Student: The target is a YlbF family regulator from Eubacteriales, or possibly one domain of it: MEIMEAAHELGNLIKKSEQYVNLKESEALALKDSEGVQLLNDLRILQSEYNKAIKEKLGNEAITSLKHLVEMKQEEIFEYRPTGLFVKAKNEFDAFMKEINDKIIEGITGEAPSCKSGGCSGCKSCGH

The starting design is a 63-residue minibinder: MSKQQRIGIALVLGPEFVPELFEALDEAEEEEDPEKREEMLDKIEEAMLNNPQYKFYYKLLSN

A model of the two together, with the target as the first chain:
């Protein structure tokens, strides 16, 4: 199997995962909800104002106030069930993808060189 | 969902803060010429698709 074929096959398996299915289902519900979309857009606007305050060096009081507003909006998003479920599913999917990436790194650095046909009986470390 | 909204949501869902993309979206929102605004949004979309961290979430929202 060529490396690009293997990567695409991995994508097909991820598409079938509980984590991806939950992400797509929660996304659909959140983005159909007009209040949910408004909350996400409010967060984007507040984040932009916070970024601008830092770039323009508006002072510690203004930056701190805007950071607090961003944090309050993030809490509103989490507490509002359609967007809260979506953010939660996104975080779980991100964690799942990190686990997958860690497994790829194990394959690069941690497999024993002497185990061409599969498992490394008696090999306790990612042998080199 | 409009392209403008999709870009905005992808920015807040993204794993990395990119102030230049937020600024570009703000500029596009202030543009009154609809044809010029769409051109500005297309450039932002291209930038997101060339960033691996945003590419996934932007495509997620598009599909």
């Amino acid at each position: 199997m060529e490396i690009m074929e293997a990567a695409h096959e991995l994508g097909n398996l991820i598409k079938k995962s509980e984590q991806y299915v939950n992400l797509k289902e929660s996304e659909a519900l959140a983005l159909k909800d007009s209040e949910g979309v408004q909350l996400l857009n409010d967060l984007r606007i507040l984040q932009s104002e916070y970024n601008k305050a830092i770039k323009e060096k508006l002072g510690n009081e203004a930056i701190t106030s805007l950071k607090h507003l961003v944090e309050m909006k993030q809490e509103e998003i989490f507490e509002y069930r359609p967007t809260g479920l979506f953010v939660k599913a996104k975080n779980e999917f991100d964690a799942f993808m990190k686990e997958i990436n860690d497994k790829i790194i194990e394959g690069i650095t941690g497999e024993a060189p002497s185990c061409k046909s599969g498992g490394c009986s008696g090999c306790k470390s990612c042998g080199h | 969902m409009s392209k403008q909204q999709r870009i905005g949501i992808a920015l807040v869902l993204g794993p990395e803060f990119v102030p230049e993309l937020f600024e570009a979206l703000d500029e596009a929102e202030e543009e009154e010429d609809p044809e010029k605004r769409e051109e500005m949004l297309d450039k932002i979309e291209e930038a997101m698709l060339n960033n691996p961290q945003y590419k996934f979430y932007y495509k997620l929202l598009s599909n």

Where do they meet?

Tutor: On a helical surface of the target. All the structures and binding effects we discuss come from computation, not from experiments. From the binder's first helix, Ile9, Val12 and Leu13 rest against target Leu40, Leu43, Arg44 and Phe86. From its second, Phe22 lies across target Arg44, Gln47 and Ser48, while Glu23, Asp26 and Glu29 form salt bridges. From its fourth, Phe56, Tyr57, Leu60 and Leu61 cover a patch that includes target Tyr20, Glu27, Lys90 and Phe93.

Student: Would Q5E help or hurt the interaction with the target?

Tutor: Neither, really, by prediction. Gln5, in the binder's first helix, only grazes target Val37, and glutamate does the same. The backbone hydrogen bond from binder Leu60 to target Lys24 disappears at no evident cost. We keep the starting design.

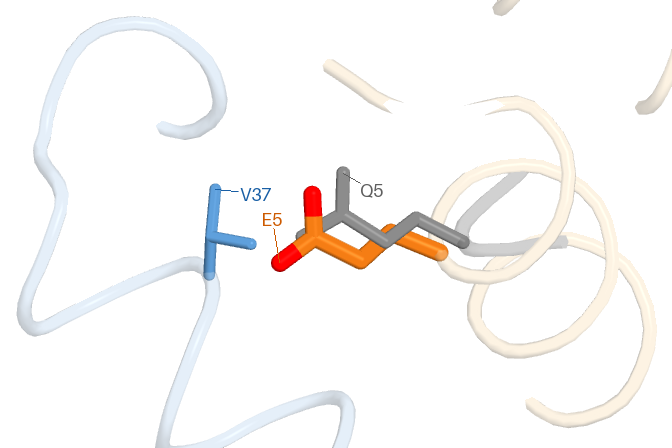
Q5E beside target Val37, with the old side chain gray, the new one orange and target residues blue. In every panel, a dashed line is a polar contact in that particular model; some don't hold up in repeat predictions, and the text doesn't count them.

Student: Is L25W predicted to be affinity-enhancing, affinity-reducing or neutral?

Tutor: Strongly affinity-reducing, the prediction says. Leu25, in the binder's second helix, leans on target Arg44, and with tryptophan there is no reliable placement of the binder. The large indole may crowd an arginine that also pairs with binder Asp26 and Glu29.

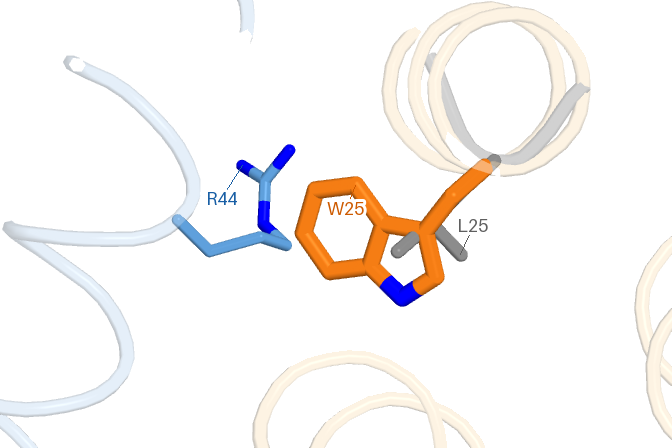
L25W with target Arg44.

Student: I need a binder at least as good as the best design so far. Does the variant with M1N, F56Y and L60W clear that bar?

Tutor: No, it is predicted to fall far short. Originally, Met1 at the binder's tip touches target Leu31, Phe56 meets target Phe93, and Leu60 sits against target Tyr20. The variant's binding geometry is uncertain. Added polarity or bulk could disturb these hydrophobic contacts, but no single change can be blamed.

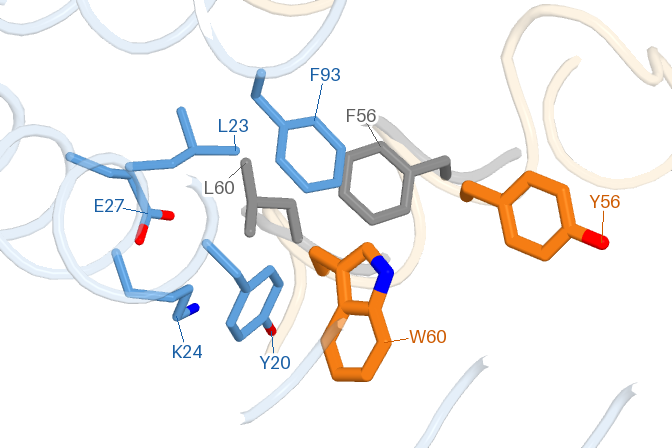
L60W and F56Y laid onto the earlier design's pose, with target Tyr20, Leu23, Lys24, Glu27 and Phe93.

Student: Which is predicted to bind more strongly, the best design so far or a variant with L13H, F22W and E29Q?

Tutor: The best design so far, by a wide predicted margin. The variant finds no convincing fit. Histidine puts a polar ring where Leu13 meets target Phe86, tryptophan enlarges the central Phe22, and glutamine removes the charge that pairs Glu29 with target Arg44. Any of these might contribute.

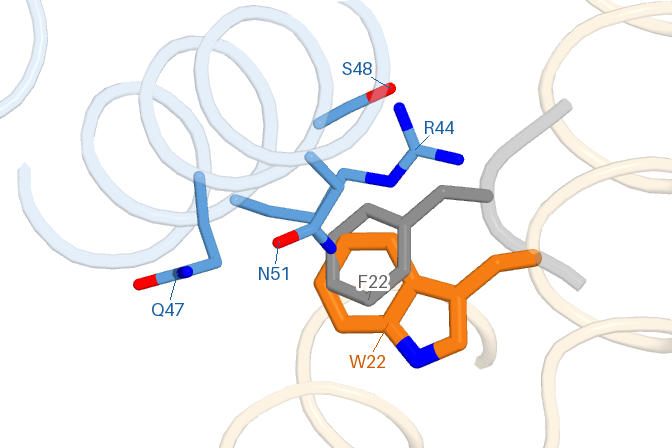
F22W with target Arg44, Gln47, Ser48 and Asn51.

Student: Is the variant with L13Y alone predicted to bind less well?

Tutor: Yes, weaker binding is predicted. Binder Leu13 nestles against target Phe86, and its backbone hydrogen-bonds to target Lys90. With tyrosine, the complex cannot be modelled with confidence. I infer that this largely hydrophobic spot has little room for a long ring tipped with a hydroxyl.

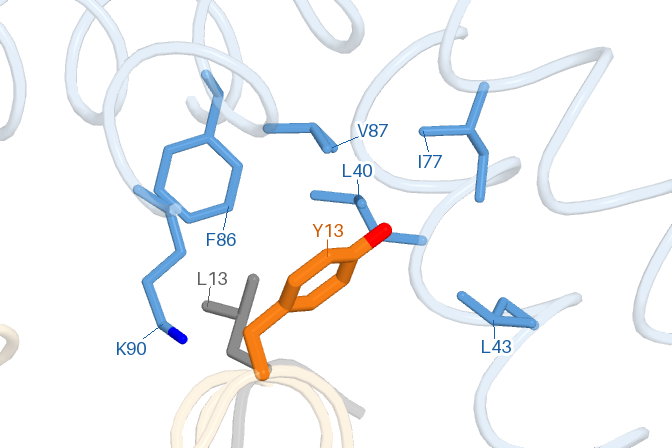
L13Y with target Leu40, Leu43, Ile77, Phe86, Val87 and Lys90.

Student: Would R6K help or hurt?

Tutor: It is predicted to help. Neither arginine nor lysine at this first-helix position keeps a steady contact with the target, and both are positive. A backbone hydrogen bond appears elsewhere, between binder Ser62 and target Glu27, but the contacts don't reveal how the change produces the gain. R6K is carried forward.

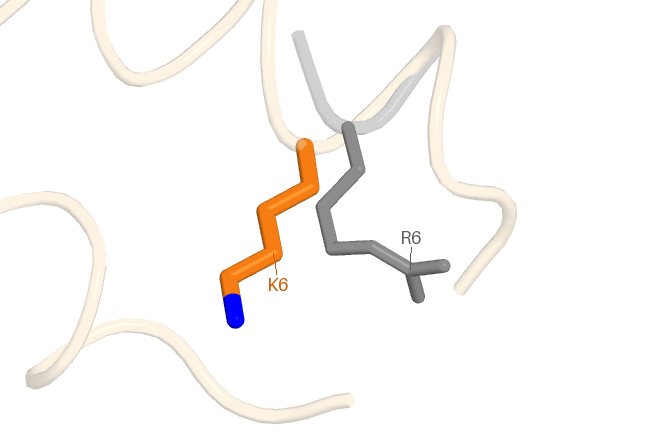
R6K, with no target residue close enough to be drawn.

Student: How would you classify the effect of M48L on predicted affinity?

Tutor: As neutral in the prediction. Position 48 is in the binder's third helix, where neither methionine nor leucine engages the target. They are hydrophobic residues of similar size, so the binder may simply accept either. The R6K design remains our reference.

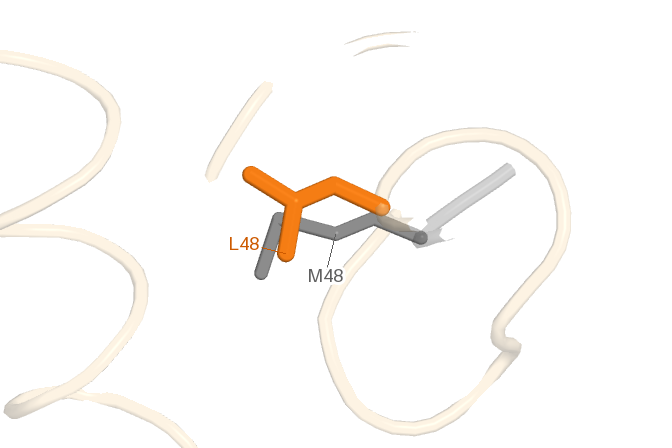
M48L, with no target residue near enough to show.

Student: Does L61H at least match the best design so far?

Tutor: No, its predicted binding falls well below that. Leu61, in the binder's fourth helix, only brushes target Lys24 and Glu27, yet histidine leaves the binder without a dependable position. Such light contacts don't explain so large a loss. Perhaps the polar ring unsettles the end of that helix.

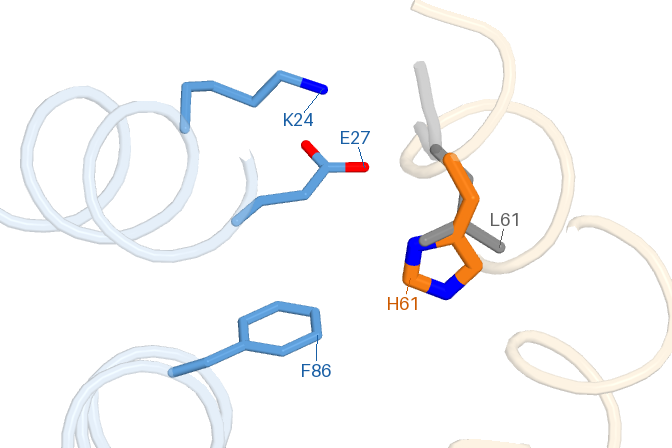
L61H laid onto the earlier design's pose, with target Lys24, Glu27 and Phe86.

Student: Rank F17V against the best design so far. Which is expected to bind more strongly?

Tutor: The variant appears stronger in the model. Phe17, in the loop after the binder's first helix, lies against target Gln47 and Asn51, while valine keeps only Gln47. A small side chain may suit this polar edge better than an aromatic ring, even though it touches less. F17V joins R6K.

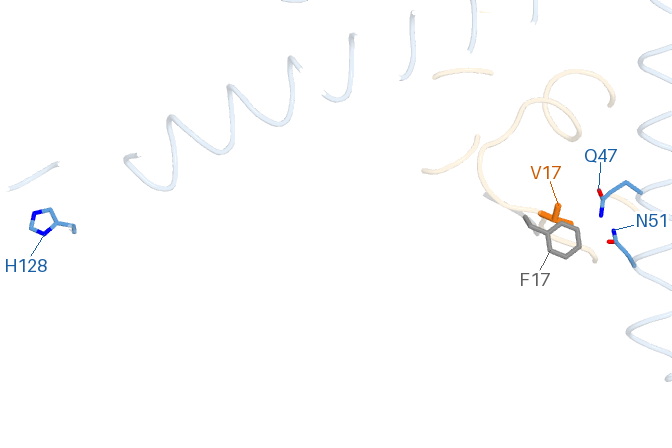
F17V with target Gln47, Asn51 and His128.

Student: Is weaker binding predicted with L13I, P19M and F22W together?

Tutor: Yes, weaker binding is predicted, although each new residue keeps its predecessor's partners. Ile13 still meets target Phe86 and Lys90, Met19 meets target Asn51, and Trp22 spans target Arg44, Gln47 and Ser48. Binder Phe56 and Leu60 even gain contacts. However, binder Met1 leaves target Leu31, Val17 leaves target Gln47, and Asp26 loses a salt bridge to target Lys52. The new shapes may shift how the binder sits, but their effects can't be separated.

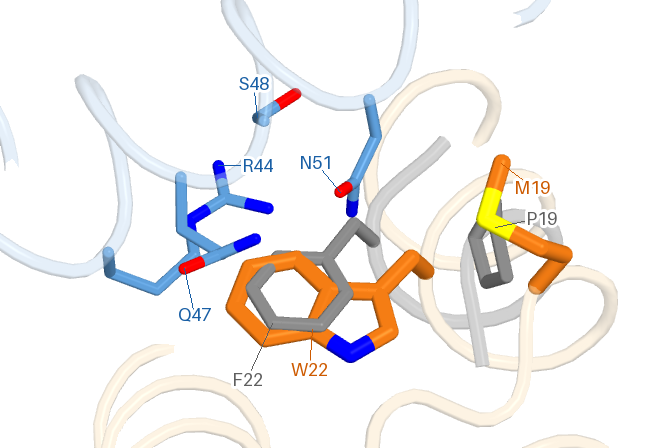
F22W and P19M with target Arg44, Gln47, Ser48 and Asn51.

Student: Would combining Q5E, G14A and N51S help or hurt?

Tutor: Help, according to the prediction. Glu5 gives up the faint contact with target Val37, and binder loop positions 14 and 51 have no lasting target contact before or after. Elsewhere, binder Phe56 gains target Tyr20 and Leu23, and Leu60 gains target Glu27, while Ser62 loses its hydrogen bonds. Those same gains occur in the previous variant, so they can't be the whole explanation. Q5E alone looks neutral on the starting design, which hints at the loop changes without singling one out. All three are kept.

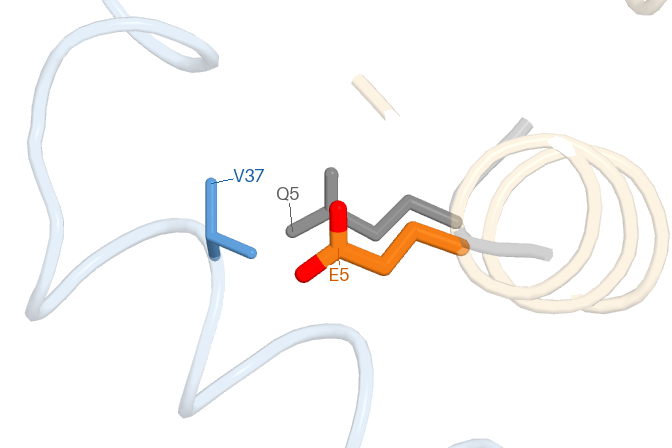
Q5E with target Val37.

Student: Is V12I predicted to be affinity-enhancing, affinity-reducing or neutral?

Tutor: Neutral, as computed. Val12, in the binder's first helix, fits against target Leu43 and Arg44. Isoleucine holds both and also reaches target Leu40. There seems to be room for the extra carbon but no clear reward, so valine stays.

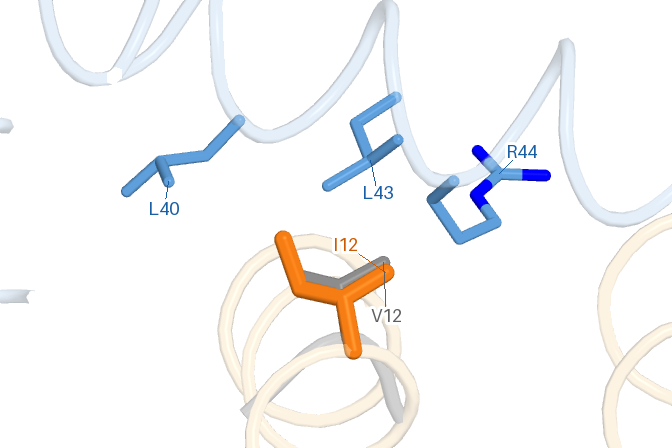
V12I with target Leu40, Leu43 and Arg44.

Student: Does a variant with Y57H and L61I meet the bar of the best design so far?

Tutor: No, it is predicted to fall short. Binder Tyr57 lies along target Leu23 and Lys90 and hydrogen-bonds to target Asp94, whereas the shorter histidine only skims Lys90 and Asp94. Ile61 makes firmer contact than leucine with target Glu27 and Leu31, and binder Ile9 gains Leu31 too, but Leu60 loses target Tyr20. Losing the tyrosine's reach is a plausible cause, though the changes aren't isolated.

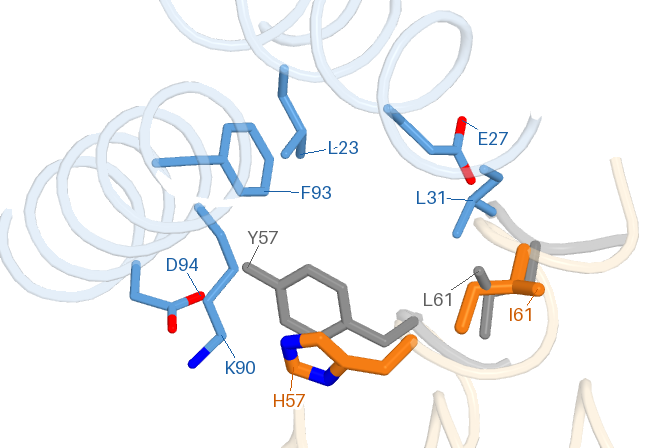
Y57H and L61I with target Leu23, Glu27, Leu31, Lys90, Phe93 and Asp94.

Student: Which is expected to bind more strongly, the best design so far or one with V12W and F22L?

Tutor: The best design so far is predicted to be much stronger. Trp12 reaches target Leu40, Leu43, Phe86 and Val87 but abandons Arg44. Leu22 touches target Ser48 and Asn51, giving up Arg44 and Gln47, and binder Val17 also loses Gln47. Uncovering the Arg44 and Gln47 patch may cost more than the new hydrophobic contacts return. Either change could be responsible.

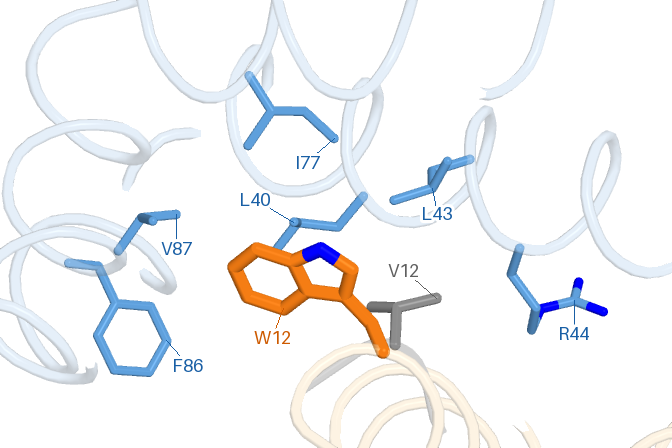
V12W with target Leu40, Leu43, Arg44, Ile77, Phe86 and Val87.

Student: Is the P19D variant predicted to bind less well?

Tutor: Yes, much weaker binding is predicted. Pro19, at the start of the binder's second helix, rests on target Asn51, and aspartate yields no trustworthy arrangement of the complex. Methionine keeps that contact in an earlier variant, so the trouble may be a charge pressed against the target, more than the loss of proline's rigidity.

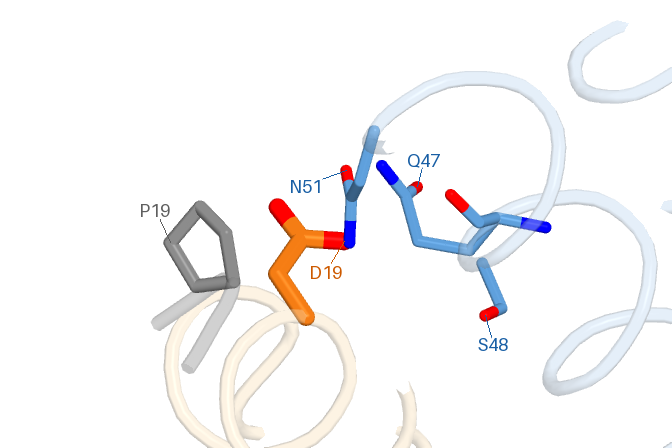
P19D laid onto the earlier design's pose, with target Gln47, Ser48 and Asn51.

Student: Would V18D with M48L help or hurt?

Tutor: The pair is predicted to help, and both are kept. Neither binder position touches the target consistently, before or after, so contacts don't explain the gain. M48L alone looks neutral on an earlier design, which points tentatively to V18D. Aspartate just before a helix can stabilize its first turn, but that is only a guess here.

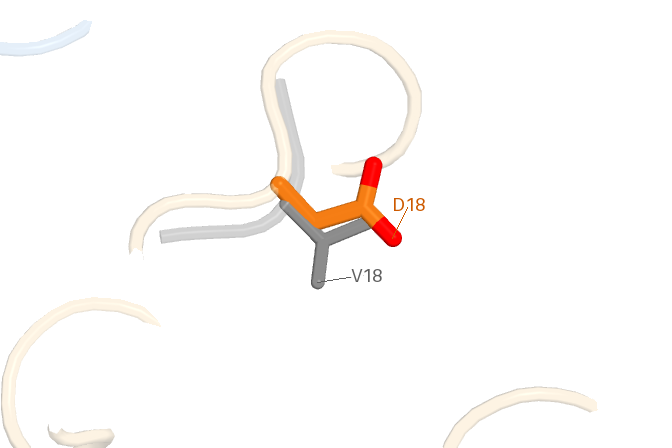
V18D, with no target residue within drawing range.

Student: So which design is best overall?

Tutor: That one, carrying Q5E, R6K, G14A, F17V, V18D, M48L and N51S. It is predicted to bind far better than the start, with a confidently modelled interface: MSKQEKIGIALVLAPEVDPELFEALDEAEEEEDPEKREEMLDKIEEALLNSPQYKFYYKLLSN

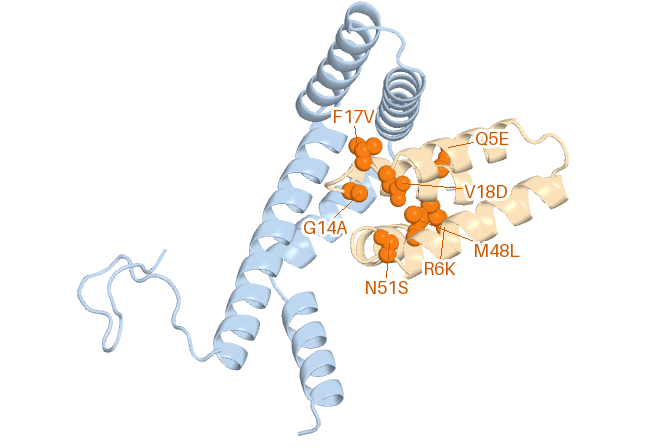
The final complex, with the target pale blue, the binder pale orange and side chains that differ from the start as orange spheres.

Student: What does this target want from a binder?

Tutor: The predictions favor modest aliphatic side chains at binder positions 9, 12 and 13, facing target Leu40, Leu43 and Phe86, with valine or isoleucine acceptable at 12. Around target Arg44, they favor keeping Phe22 and Leu25 beside the acidic Asp26 and Glu29, with Glu23 paired to target Lys55. At the polar edge near target Gln47 and Asn51, they prefer the small Val17 and uncharged Pro19.

On the fourth helix, they favor hydrophobic Phe56, Leu60 and Leu61 over target Tyr20, Leu23, Leu31 and Phe93, with Tyr57 reaching target Asp94. Several of these preferences rest on combined changes or on residues that never vary, so they are less certain.

The clearest things to avoid are tyrosine at 13, aspartate at 19, tryptophan at 25 and histidine at 61. Overall, the predictions favor preserving the central contacts, trimming the loop side chain at 17, and refining positions that have little or no contact with the target.